# A minibinder against a carboxymuconolactone decarboxylase family protein

A binder for this site has to cover a patch of nonpolar side chains while accommodating the acidic and basic groups beside it, which are costly to strip of water unless they find a partner. The site is mostly helical and belongs to a carboxymuconolactone decarboxylase family protein from Alphaproteobacteria.

Target sequence: MTDYSQQGLELRRQMFGKAGADDHIANASEFMQPVQDLVTRVCFGEIWQRPHLDLKMRSMLTLAMLVAQGRTHEIRIHTRGALANGATKEELKELFLHSFPYIGLPLMIDGILACEDEIRKVEAGQAIGDLHEGDHG

Starting binder sequence: SSKEELGRKVFKEIMAIEDLEEAVAVLAEYARNHSPPSVRDYSPRKLAVAINFFKELTPESAELVFLKYFAGV

Here is the predicted structure of the unmutated complex.
């Protein structure tokens, strides 16, 4: 029997570490617990588990949507997830350069800087930082 | 236009500067005085990203992008 919530929690741990999974869920307010449940089960437990796109491709797709929205906080989060899913620094750079003709210079620069910031934290051995209750996915 | 002509001159100057920090300083001065609000107050770090992006393009394409975003042309 598939436990979609457990499956989603395991992927969150893999992508974001304990801090971005167990700790974030535990620290969420009672008001926000239904959102954490939805993110864990539906986003990471079901949608991210679907066939035909591997996890690396899903991370790259997610980052492309986030940069188009100017969601730099979420770009930092998903940069870490993308690295965990096998994206390289070079591939992430190309993602943001590719975005330029579609979203323009300011959004692309904001995105690539947010990405670079998080890569530097990963290289320094720092855990994922400040998370907002609605973050992820 | 004189705005476009100045932009082309400054762009060529910036791209000829080998030292990135020096190039950033020249771009920062230009941006404060001539650029649209979207880039006018860019930090040195954002200006460095922009210059490095221009280096990823052919000189002709980089000039067109510079004129659009930094010169407002």

All structures and binding changes here come from computational prediction, with nothing measured at the bench. Each variant carries one substitution and is compared with the parent sequence, meaning the best design up to that point.

## The loop before helix 3

Y42F leaves predicted binding unchanged. The binder's Tyr42, in a loop, only grazes target Pro106 and Ile109, whereas phenylalanine, the same ring without its hydroxyl, settles against both. The closer nonpolar contact brings no evident gain, and tyrosine stays.

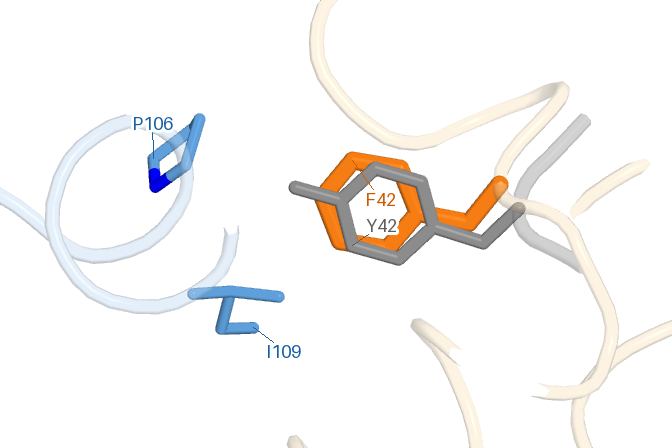
Y42F beside target Pro106 and Ile109, with the old side chain in gray, the new one in orange and target residues in blue. In every panel, a dashed line is a polar contact in that particular model; a bond that most other predictions lack is treated as absent in the text.

S38A, also at a loop position, makes no appreciable difference to the prediction. Neither serine nor alanine holds a steady contact with the target, so removing the hydroxyl costs no interaction across the interface.

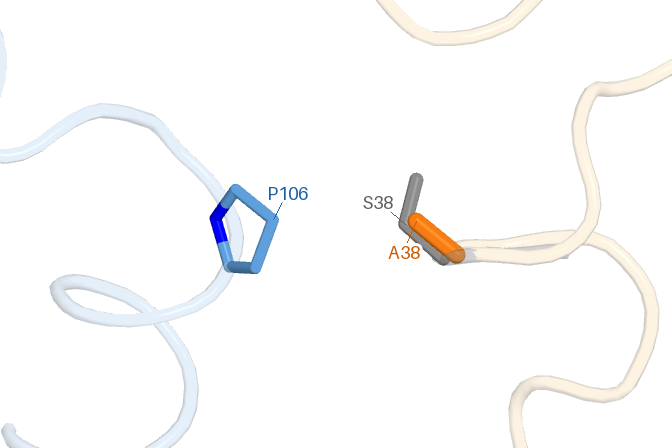
The S38A substitution, shown with target Pro106.

## Helices 2 and 3

With E29D, in binder helix 2, predicted binding stays level. Aspartate keeps the negative charge on a chain one carbon shorter, and neither residue reaches the target.

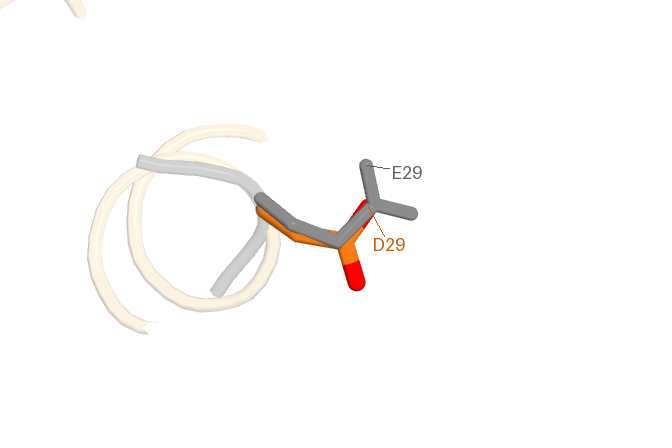
E29D, with no target residue near enough to be drawn.

E56V is expected neither to help nor to hurt. Glu56, in binder helix 3, forms a salt bridge with target Lys93, and valine gives this up without making a lasting contact of its own. The ion pair may be worth little, as is common when water competes for both charges. The parent sequence keeps Glu56.

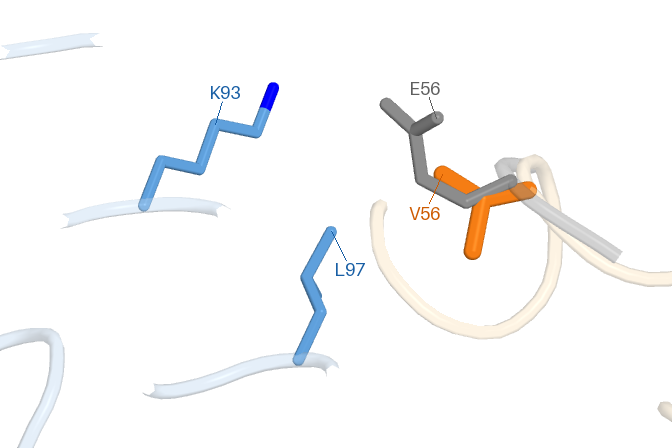
E56V alongside target Lys93 and Leu97.

R32Q comes out even with the parent sequence. It removes a positive charge from binder helix 2, at a position where neither arginine nor glutamine engages the target.

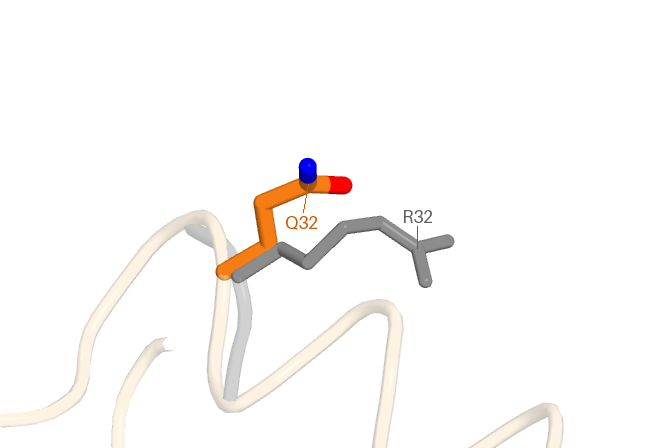
R32Q in close-up, without any target residue in range.

F53I is predicted to weaken binding. From helix 3, the binder's Phe53 lies against target Leu97, Phe100, Leu105 and Met108, and of these isoleucine retains only Met108. A shorter side chain that branches near the backbone apparently cannot span the patch as the broad ring does. Phe53 stays.

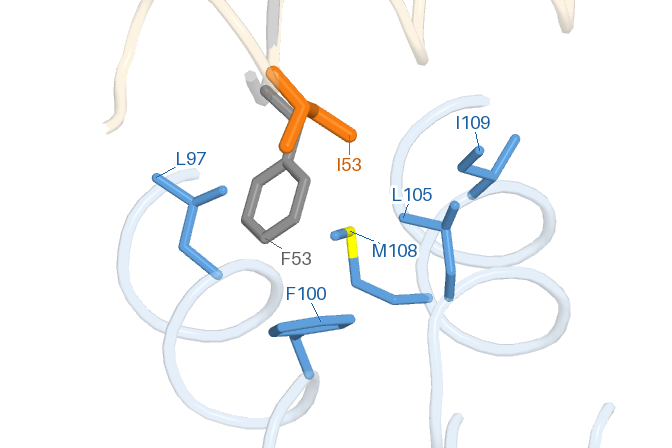
F53I among target Leu97, Phe100, Leu105, Met108 and Ile109.

## Helices 4 and 2

L64Q comes out ahead in the prediction. Neither leucine nor glutamine at this position in binder helix 4 has a steady target contact, so the contacts do not explain the gain. A polar amide might suit the local surroundings better or subtly alter how the helix sits, but that is conjecture. Gln64 becomes part of the parent sequence.

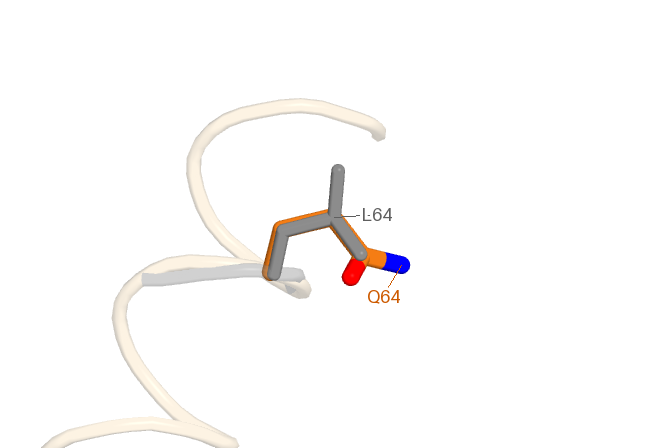
L64Q, with the target too distant for any of its residues to appear.

F70H reduces predicted binding. Phe70, in binder helix 4, just brushes target Leu105, and histidine does the same, leaving no change in contacts to account for the loss. The smaller, more polar ring may be less comfortable beside a leucine, or may support the binder's own fold less well. The substitution is dropped.

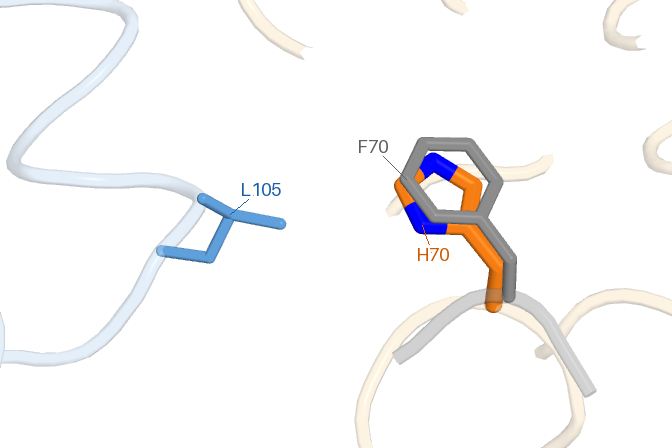
F70H next to target Leu105.

Predicted binding is unchanged by E21K. Although the substitution reverses a charge in binder helix 2, neither side chain has a partner on the target, which probably explains the indifference.

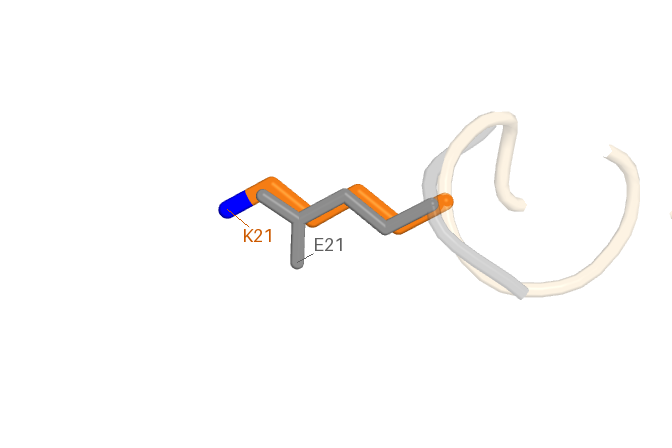
E21K, with no target residue close enough to show.

V65L is expected to hurt. Val65, in binder helix 4, rests against target Phe100, and so does its replacement. Since the partner is the same, the cause is uncertain: leucine is longer and branches farther out, and it may fit less neatly against the ring. Valine is retained.

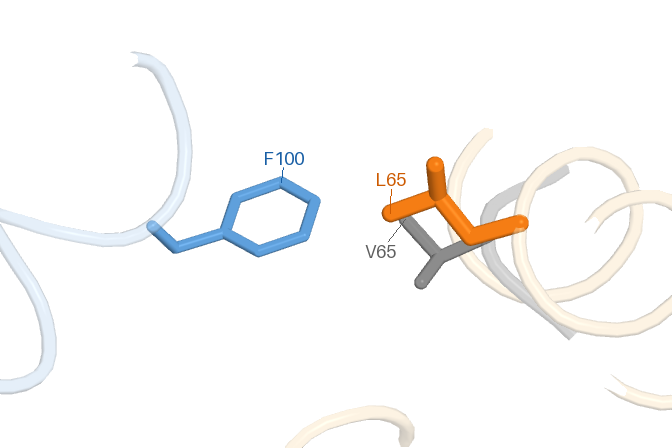
V65L with target Phe100.

V26F has no clear effect on predicted binding. The much larger ring seems to be tolerated in binder helix 2, but like valine it makes no steady contact with the target. The parent sequence still differs from the start only by L64Q.

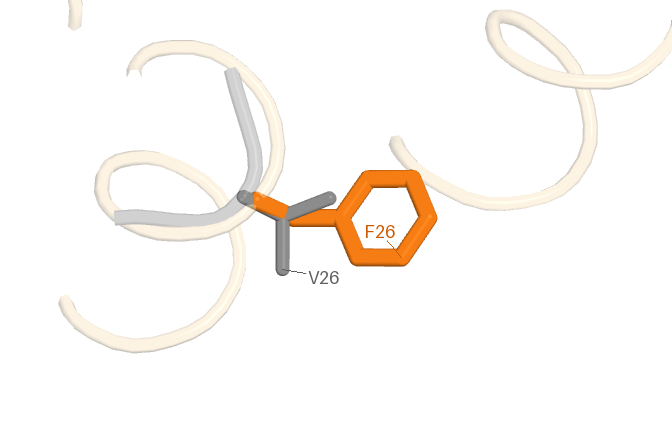
A close view of V26F, where no target residue lies near enough to be included.

## Helix 3 and the target surface opposite

F53M comes out behind in the prediction. Methionine keeps the contact with target Phe100 but loses those that the binder's Phe53 makes with Leu97, Leu105 and Met108. It is nonpolar and fairly long, yet a thin, flexible chain seems a poor substitute for a flat, rigid surface here.

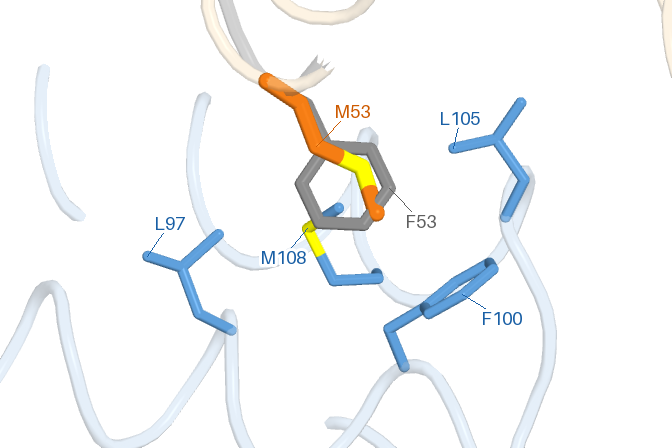
F53M amid target Leu97, Phe100, Leu105 and Met108.

V49A is predicted to strengthen binding. In the current parent sequence, the binder's Val49 leans on target Ile109 alone, although in the starting model it also reaches Leu113. Alanine, despite being smaller, sits against both. Its methyl group may let the helices nest more closely, and alanine also favors helical structure more than valine does. Ala49 is carried forward with Gln64.

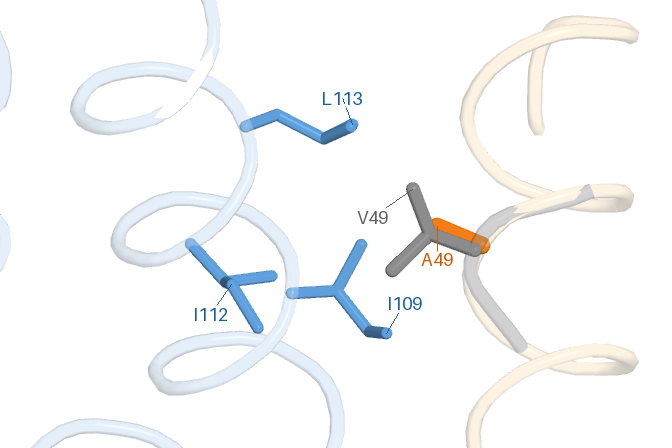
V49A facing target Ile109, Ile112 and Leu113.

With R45Y, predicted binding is reduced. The binder's Arg45 lies along target Leu113 and forms salt bridges with Glu116 and Asp117, though it is also near the like charge of target Arg120. Tyrosine loses the salt bridges and only skims Leu113. Arginine's nonpolar stem and charged tip appear to suit this spot well enough to outweigh any repulsion, and it is kept.

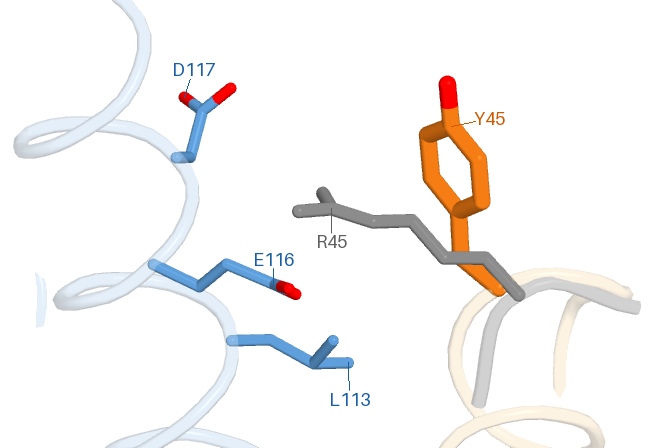
R45Y near target Leu113, Glu116 and Asp117.

F53I, now made in the parent sequence containing Ala49 and Gln64, is again expected to hurt. This time isoleucine meets target Leu105, Met108 and Ile109, but it misses Leu97 and Phe100, both of which phenylalanine reaches. The binder's Ala49 also loses its contact with target Ile109. The isoleucine seems to cover just one side of the patch, at some cost to its neighbor on the helix.

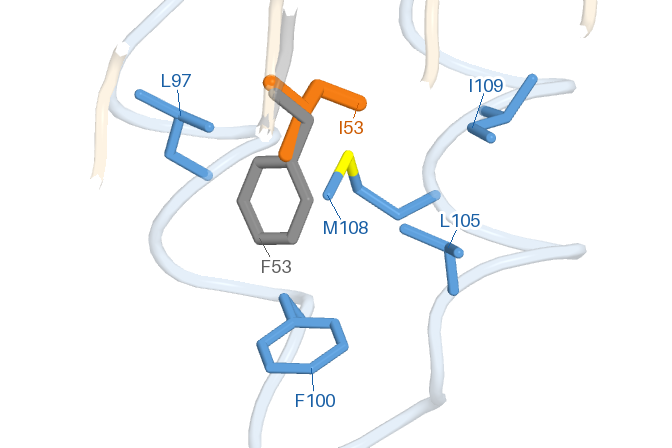
F53I shown with target Leu97, Phe100, Leu105, Met108 and Ile109.

A49L falls behind the parent sequence in the prediction. Where alanine touches target Ile109 and Leu113, leucine touches Ile112 and Leu113, and the binder's Tyr42 now lies against Ile109. The new contacts do not compensate, which fits the idea that bulk at position 49 keeps the helices from seating well.

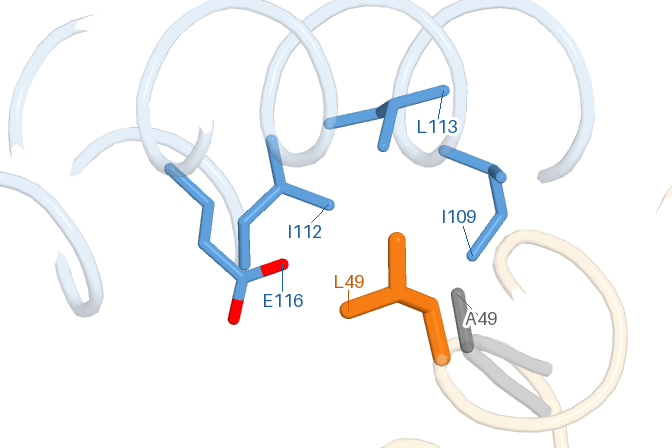
A49L opposite target Ile109, Ile112, Leu113 and Glu116.

A49F is also predicted to weaken binding. The ring keeps target Ile109 and reaches Met108 and Ile112, but gives up Leu113. Farther along helix 3, the salt bridge between binder Glu56 and target Lys93 disappears. Because E56V removes that pair with no predicted penalty, its loss here is more plausibly a sign of a displaced helix than the cause of the decline. Ala49 remains.

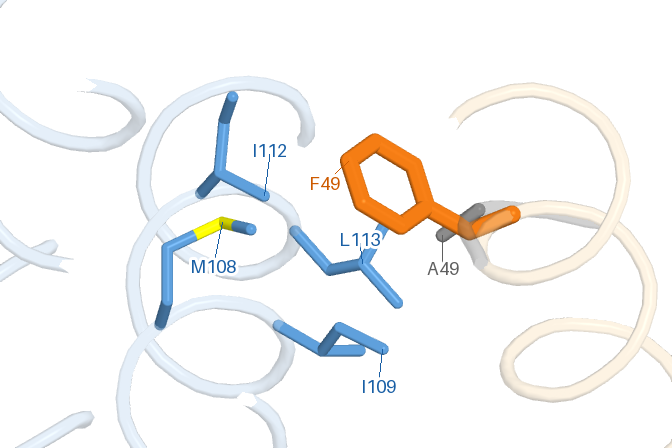
A49F with target Met108, Ile109, Ile112 and Leu113.

K46M lowers predicted binding. The binder's Lys46 rests on target Ile109 while its amino group pairs with Asp110. Methionine, of similar length but uncharged, preserves the Ile109 contact and loses the salt bridge. This suggests that the charge itself matters here, and lysine is kept.

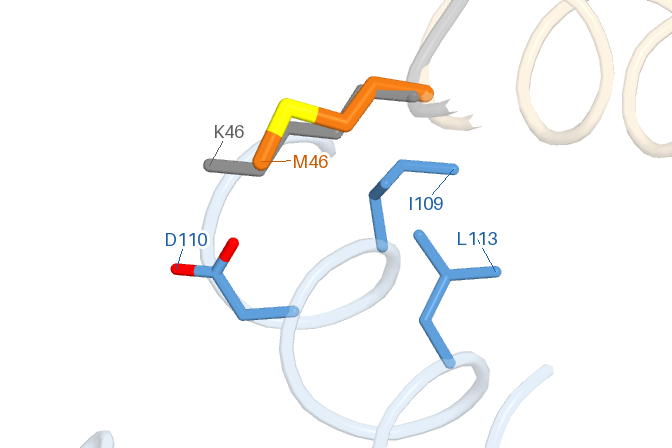
K46M beside target Ile109, Asp110 and Leu113.

F53L comes out behind in the prediction. Leucine holds on to target Phe100 and Met108 but lacks phenylalanine's contacts with Leu97 and Leu105. As with isoleucine and methionine, incomplete coverage of the nonpolar patch is the likely reason, and the binder keeps Phe53.

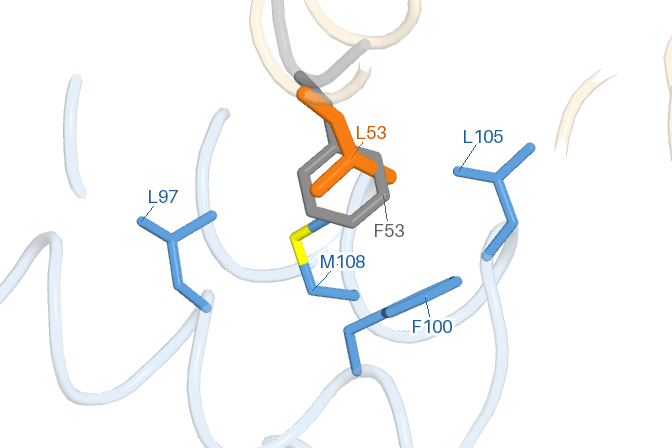
F53L among target Leu97, Phe100, Leu105 and Met108.

## The whole interface

The best design combines V49A and L64Q. It comes out far ahead of the starting binder in the prediction, and its interface is modelled with confidence.

Final binder sequence: SSKEELGRKVFKEIMAIEDLEEAVAVLAEYARNHSPPSVRDYSPRKLAAAINFFKELTPESAEQVFLKYFAGV

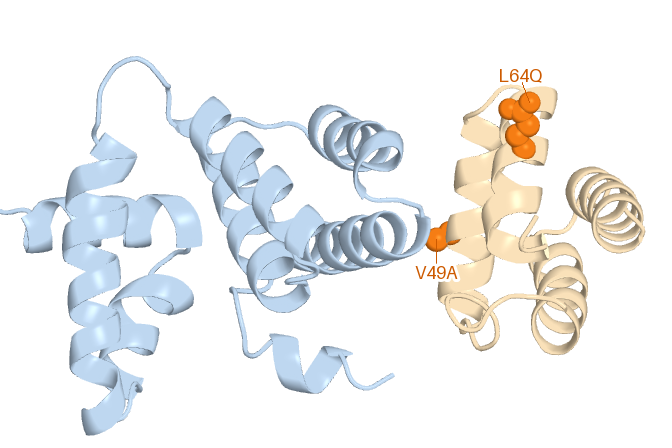
The final complex, with the target in pale blue, the binder in pale orange and the side chains changed by V49A and L64Q as orange spheres.

The predictions favor a binder whose helix 3 matches the target's nonpolar patch in shape and its acidic residues in charge. Position 53 does best with the broad ring of phenylalanine, spanning target Leu97, Phe100, Leu105 and Met108. One turn away, position 49 calls for a small side chain, with alanine against target Ile109 and Leu113 preferred to valine, leucine and phenylalanine. Positions 45 and 46 favor long, positively charged residues: arginine for target Glu116 and Asp117, and lysine for target Asp110.

Helix 4 completes the nonpolar cover. The binder's Val65 meets target Phe100, and its Tyr69 lies over target Phe100, Gly104, Leu105 and Pro106, although no variant tests that tyrosine. Glutamine is favored over leucine at binder position 64, for reasons the contacts leave open. The substitutions tried in helix 2 and the loop matter little to predicted binding, as does removal of the salt bridge to target Lys93.

The changes to avoid in the binder, according to the predictions, are an aliphatic or sulfur-containing chain in place of Phe53, added bulk at position 49, loss of the positive charge at 45 or 46, leucine at 65 and histidine at 70.